Researcher: The target is a PadR family transcriptional regulator from Flavobacteriaceae, possibly just one domain of it: MQTKKEFLSGTLTTIILSLLKEQGKMYGYEICQLTKKRTNNEIVLTMGAIYPALHKLEKKGYICSSKAEFNGRMRKYYSLNPESSPEIKDQIESLLHFSNHLISILQPAINPNK

The starting design is an 85-residue minibinder: SENQYYSEELVESIYDQAMFMANMLYEMGKSDQEIAEEIFEMLYEQGLLTKRMIDLLLEKAKEEGDKDLYKVLEMVKKLYEEMQQ

Modelled complex:
């Protein structure tokens, strides 16, 4: 199942920030694979989704990147910008809080006792 | 005609996209030719499939010493030249 850009746009950047906070430094493929693994293959990030999200986060100063040689090619690695730590924390917590509200609304509709 | 140029920021952005794509596709086991076809399509969809852009990307790959991406971009150039016929 491919992920729609509109549905995941704001959520995707928070996923990236959360994984980088946990793992430290990652390159694009690792972010995609860990997301897929953590969601039992339900969230499969495409290049068209993840690259714009990484670009946006870098432009906002939330993440930094560095280039390193790997197997005869250049690879770009990403990590959190420590100067944006409060904003990153706020973004992660805001999505978590919103998700809990969604659960409160959606769960009775799926698991009704009435 | 000789006033067509791409800003340095645009060329850098497109180069970073191509490098990102190549690295992803290599991890997925794709061949150089398959990767070239994906980059070709990306340039086409963005309206940047031009000889000038391809040549600028080749120059940047050479400057950075990215031999694998350089080889792939040469294949993109070949695909472009074939399309012109």
């Amino acid at each position: 199942m491919q992920t729609k850009k509109e549905f995941l746009s704001g959520t995707l950047t928070t996923i990236i920030l959360s994984l980088l906070k946990e793992q430290g430094k990652m390159y694009g493929y690792e972010i995609c694979q860990l997301t897929k693994k953590r969601t039992n293959n339900e969230i499969v990030l495409t290049m068209g989704a993840i690259y714009p999200a990484l670009h946006k986060l870098e432009k906002k100063g939330y993440i930094c990147s560095s280039k390193a040689e790997f197997n005869g090619r250049m690879r770009k690695y990403y990590s959190l910008n420590p100067e944006s730590s409060p904003e990153i924390k706020d973004q992660i917590e805001s999505l978590l809080h919103f998700s809990n509200h969604l659960i409160s609304i959606l769960q009775p509709a799926i698991n009704p006792n009435k | 005609s000789e006033n067509q140029y791409y800003s340095e920021e645009l060329v850098e952005s497109i180069y970073d996209q191509a490098m990102f794509m190549a690295n992803m596709l290599y991890e997925m086991g794709k061949s150089d030719q398959e990767i070239a076809e994906e980059i070709f399509e990306m340039l086409y969809e963005q309206g940047l499939l031009t000889k000038r852009m391809i040549d600028l990307l080749l120059e940047k790959a050479k400057e950075e010493g990215d031999k694998d991406l350089y080889k792939v971009l040469e294949m993109v150039k070949k695909l472009y030249e074939e399309m012109q016929q």

How does it sit?

Modeller: Mostly on its first helix. Binder F20 lies among target G28, M47, I50, Y51 and L54, with binder M21, M24 and L25 also meeting M47. Binder D16, M19, N23 and E27, along with E64, D66 and D68 further down the chain, face a target strand region bearing K67, R73, M74, R75 and K76. Every structure and binding effect here is a computed judgement, with nothing measured.

Researcher: Is F20R better, worse or the same for binding, with the starting design as the reference?

Modeller: Far worse, by prediction. Binder F20 fills a largely hydrophobic site around target M47, I50, Y51 and L54. With arginine, the candidate has no reliable placement, so its contacts can't be read. The likely problem is trading a well-surrounded ring for a charge that is costly to bury.

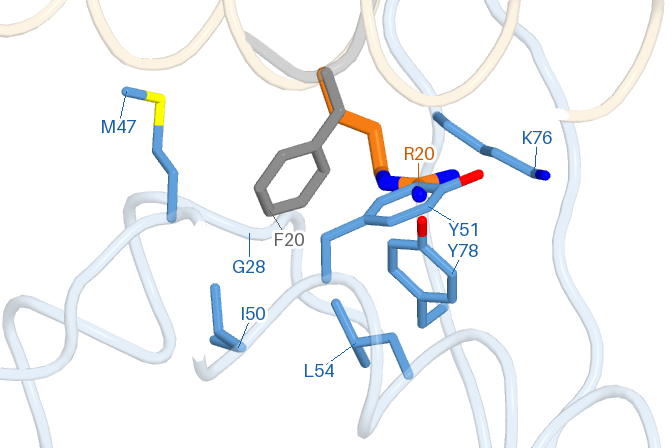
F20R laid onto the earlier design's pose near target M47, I50, Y51 and L54, with the old side chain gray, the new one orange and target residues blue. In every panel, a dashed line is a polar contact in that particular model; the description keeps to bonds found in a majority of the models.

Researcher: If M24F were built, would it beat the reference?

Modeller: Most likely yes, by a large predicted margin. Binder M24 rests against target Y29 and M47, and phenylalanine keeps both while reaching C32. A broad, rigid ring probably fills this nonpolar patch more fully. This candidate becomes the reference.

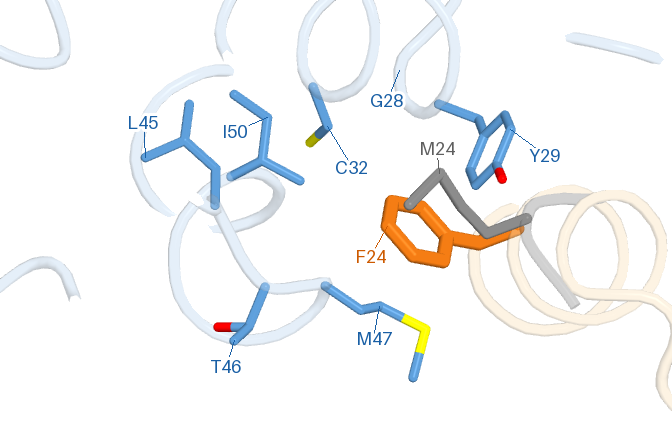
M24F beside target Y29, C32 and M47.

Researcher: After D66L, how well does the binder bind?

Modeller: Much less well, according to the prediction. Binder D66, in a loop, touches target R73 and M74 and hydrogen-bonds to the M74 backbone. Leucine meets target E69 and M74, but its side chain can't form that bond. Binder M19 also leaves target K76, and a new salt bridge from binder D32 to target R73 apparently doesn't compensate.

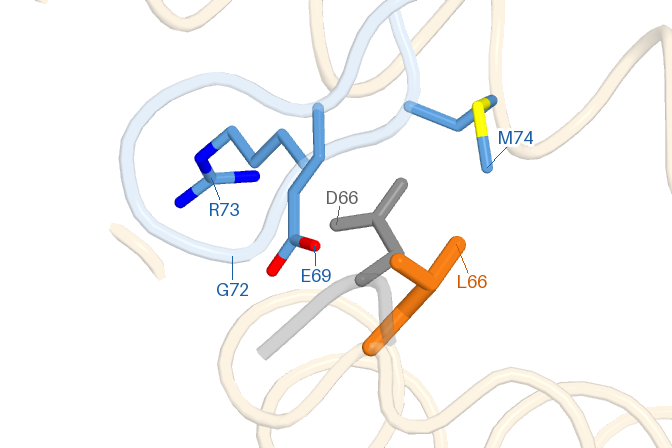
D66L with target E69, R73 and M74.

Researcher: What's your verdict on Q17R: a help, a hindrance or neither?

Modeller: A predicted help, and the reference now includes it. Glutamine and arginine at this first-helix position both lie against target Y51, so the contacts don't explain the gain. Arginine can interact favorably with an aromatic face, but that is only a possibility here.

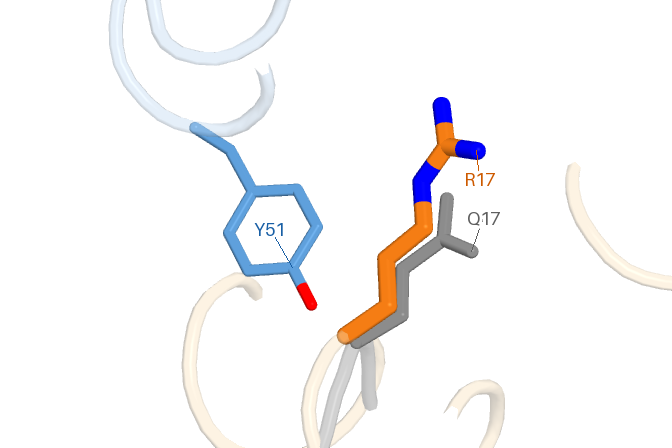
Q17R next to target Y51.

Researcher: Does E64L come out better, worse or the same?

Modeller: Far worse in the prediction. Binder E64, on the third helix, forms a salt bridge with target K67. Leucine gives that up and only grazes target M74. Although binder N23 gains a hydrogen bond to target R75, the lost charge pair seems to matter more.

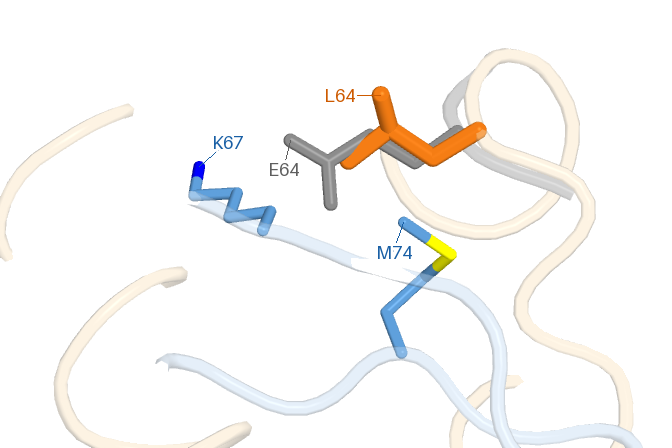
E64L near target K67 and M74.

Researcher: Would a candidate with N23D beat the reference?

Modeller: Yes, it's predicted to, and it takes over as the reference. Binder N23 hydrogen-bonds to the backbone of target M74 and touches R75. Aspartate exchanges that bond for salt bridges with target R73 and R75. Binder E27 also gains a bridge to R73, and binder F20 reaches target Y78. A negative charge of nearly the same shape appears to suit the neighboring arginines.

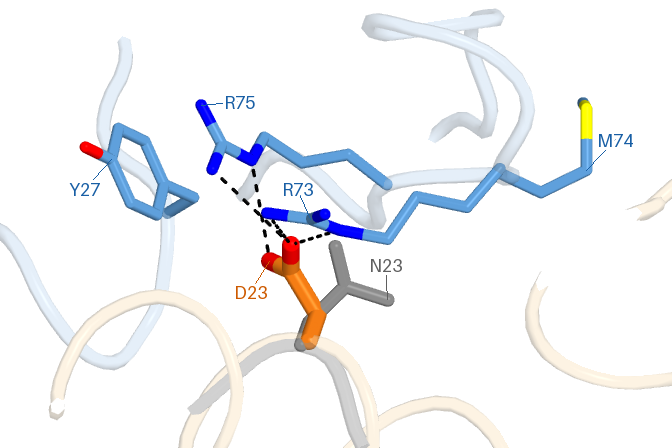
N23D with target R73, M74 and R75.

Researcher: How does the binder fare after E27R?

Modeller: Its predicted binding drops sharply. Binder E27 hydrogen-bonds to target Y27, touches Y27 and Y29, and pairs with R73 and R75. Arginine still meets the tyrosines and finds target E30 as a partner, but it loses the hydrogen bond and puts positive charge near R75. Binder D23 loses target R73 too. Reversing the charge probably disrupts the whole cluster.

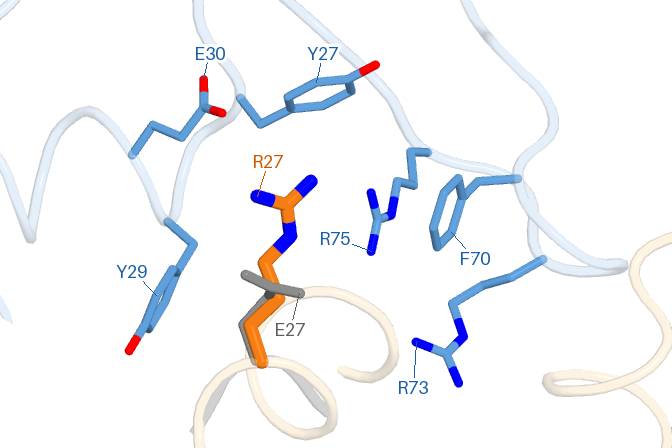
E27R among target Y27, Y29, E30, R73 and R75.

Researcher: And E27F: help, hindrance or neither?

Modeller: A large hindrance, as modelled. The ring lies against target Y27, Y29 and R75, but the glutamate's hydrogen bond and salt bridges vanish, and binder D23 again lets go of target R73. Since a neutral residue also suffers, I infer that the acid itself is valuable, beyond simply avoiding repulsion.

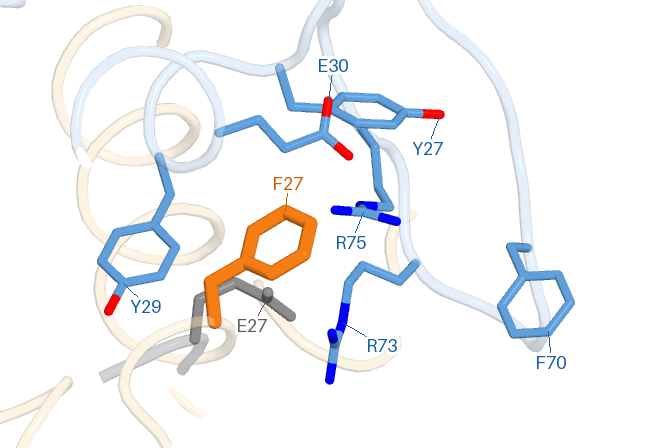
E27F beside target Y27, Y29 and R75.

Researcher: Is D23P better than the reference, worse or level?

Modeller: Predicted to be far worse. Proline only brushes target M74 and R75, where aspartate bridges to R73 and R75. Binder E27 loses its bridge to R73, and binder D66 its bond to the target M74 backbone. Besides removing the charge, proline may distort the first helix, since it lacks a backbone amide hydrogen.

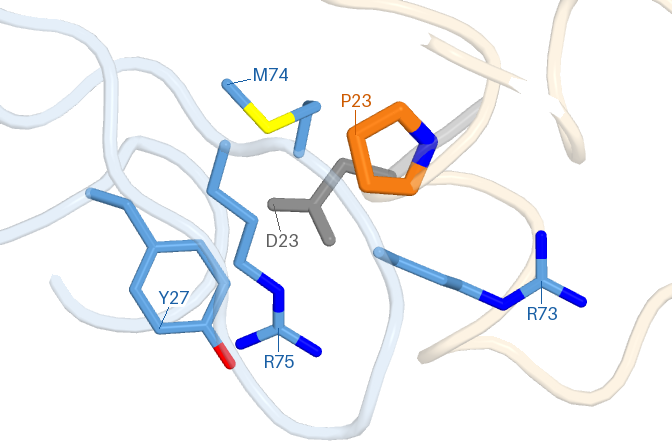
D23P near target R73, M74 and R75.

Researcher: Suppose L25V were built. Would it come out ahead?

Modeller: Probably not; it's expected to fall short. Leucine and valine both touch target M47, so the contacts offer no clear reason. Valine is shorter and less comfortable in a helix, and either could contribute.

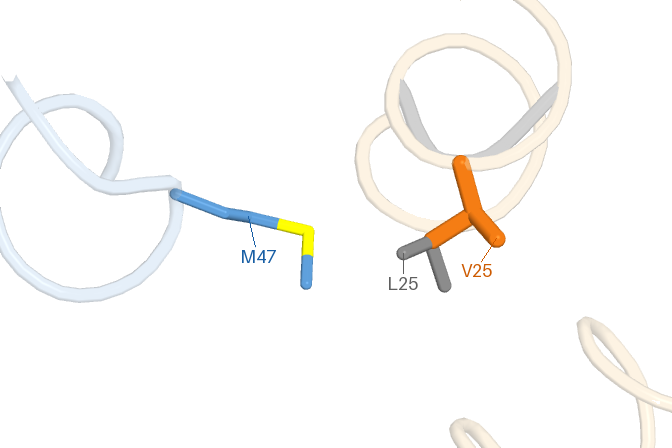
L25V next to target M47.

Researcher: How well does it bind after F24V?

Modeller: Less well, the prediction says. In the current reference, binder F24 touches target G28, Y29, C32, M47 and I50. Valine no longer reaches C32 or I50. Binder D16 picks up target Y51, while binder F20 loses target Y78. The small side chain probably leaves the patch underfilled.

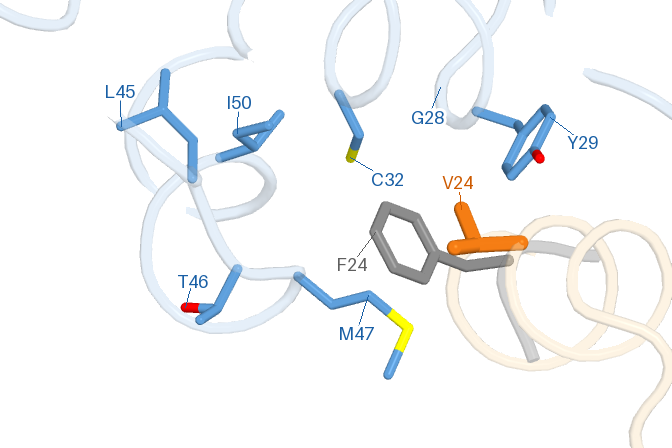
F24V with target G28, Y29, C32, M47 and I50.

Researcher: What's the verdict on D23E?

Modeller: A predicted hindrance. Glutamate keeps the salt bridge to target R75 and touches target Y27, but gives up R73. Binder E27 loses its bridge to R73 and its hydrogen bond to Y27, and binder M19 leaves target M74. The charge is unchanged, so the extra length probably puts the acid out of position.

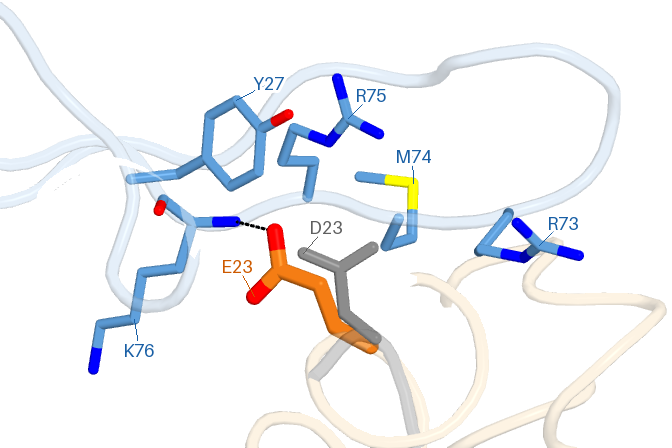
D23E near target Y27, R73 and R75.

Researcher: Is M19D better, worse or the same?

Modeller: Far worse, as computed. Binder M19 lies along target K67, M74 and K76. Aspartate makes a salt bridge with K67 but abandons the other contacts, and binder D23, E27 and D66 all loosen their hold on target R73. Despite the nearby lysines, this spot seems to favor a flexible nonpolar chain that can lie against their hydrocarbon stems.

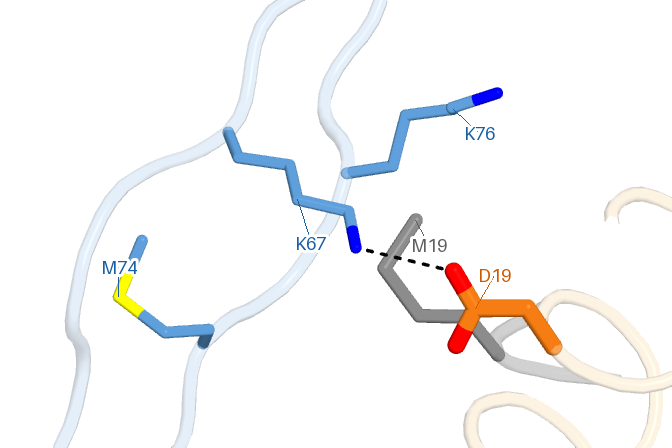
M19D with target K67, M74 and K76.

Researcher: Would D66W outdo the reference?

Modeller: Probably not; the prediction puts it behind. Tryptophan touches target K67 and M74, but loses the aspartate's contact with R73 and its hydrogen bond to the M74 backbone. The backbone hydrogen bonds from binder K67 and D68 to target G72 also disappear. The bulky ring may unsettle how this loop meets the target.

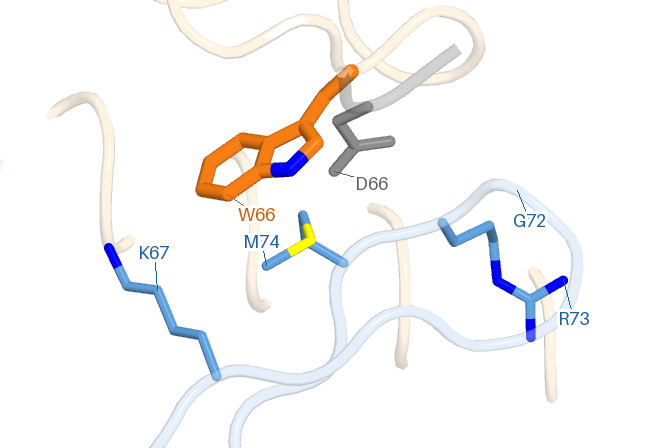
D66W beside target K67, G72, R73 and M74.

Researcher: Where does F24I leave binding?

Modeller: Weaker, by prediction. Like valine, isoleucine keeps target G28, Y29 and M47 but misses C32 and I50. Binder D16 gains target Y51, but binder F20 loses target M47 and binder D23 loses some contact with target R73. Being hydrophobic is apparently not enough without the ring's reach.

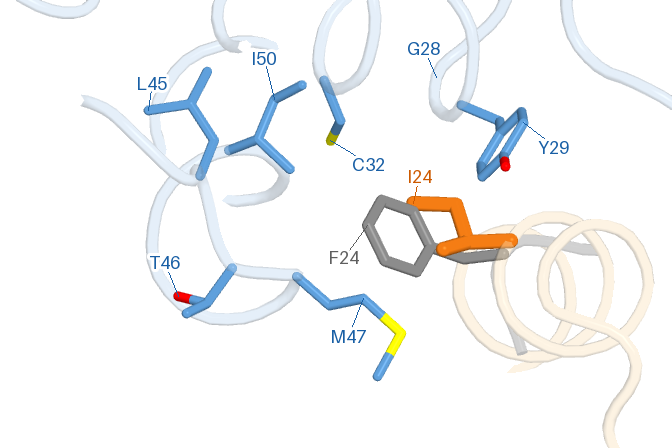
F24I with target G28, Y29, C32, M47 and I50.

Researcher: Does D66R help, hinder or do neither?

Modeller: It's predicted to hinder greatly. Arginine still touches target M74, but without the backbone hydrogen bond or the R73 contact, and binder M19 slips from target M74 and K76. Positive charge may be unwelcome here. Still, leucine and tryptophan lose the same hydrogen bond, so that is the more general explanation.

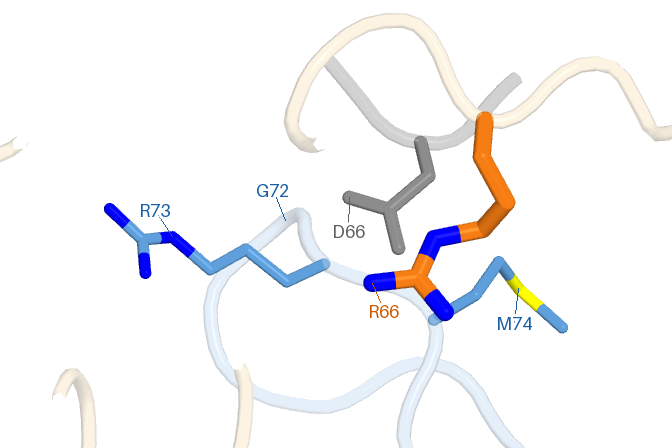
D66R near target G72, R73 and M74.

Researcher: Is M19W better than the reference, worse or the same?

Modeller: Far worse in the prediction. Tryptophan keeps target M74 and K76 and trades K67 for R75, while binder D23 and E27 both lose their salt bridges to target R73. Taken with the aspartate candidate, this suggests that methionine's slim shape fits the strand while leaving the nearby charge pairs in place.

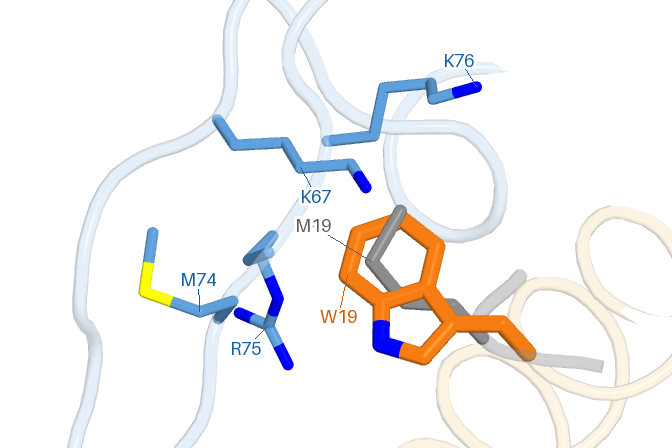
M19W with target K67, M74, R75 and K76.

Researcher: Which design is best overall?

Modeller: The one carrying M24F, Q17R and N23D. It has a confidently modelled interface and is predicted to bind far better than the start: SENQYYSEELVESIYDRAMFMADFLYEMGKSDQEIAEEIFEMLYEQGLLTKRMIDLLLEKAKEEGDKDLYKVLEMVKKLYEEMQQ

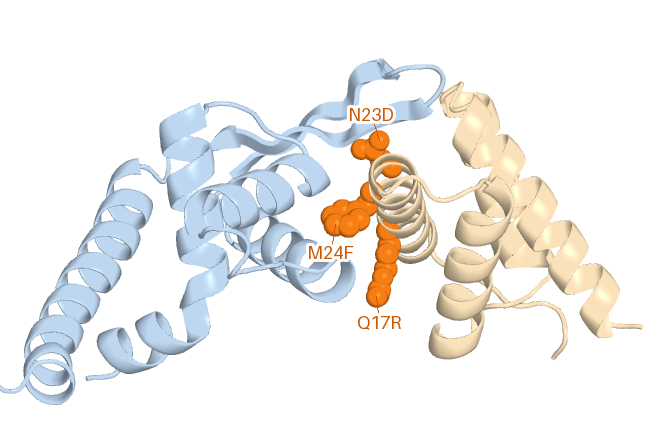
The whole final complex, with the target pale blue, the binder pale orange and the side chains changed by Q17R, N23D and M24F as orange spheres.

Researcher: So what does this target want from a binder?

Modeller: The predictions favor a hydrophobic anchor beside a precisely placed set of acids. The anchor is binder F20 and F24, whose rings cover the target's helical surface around Y29, C32, M47, I50 and Y51. Alongside them, leucine does better than valine at binder position 25 and arginine better than glutamine at 17, for less certain reasons.

Facing the target's basic strand region, the predictions favor a short aspartate at binder position 23 and glutamate at 27 for target R73 and R75. They also favor glutamate at binder position 64 for target K67, and aspartate at 66 for the target M74 backbone. Binder position 19 does best with the slender, nonpolar methionine.

They argue against arginine at binder position 20, smaller branched residues at 24, proline or a longer acid at 23, and aspartate or tryptophan at 19. They also discourage swapping the acids at 27, 64 or 66 for hydrophobic residues, or those at 27 or 66 for arginine. A new contact is no guarantee of a predicted gain, especially when it costs the pairings around target R73.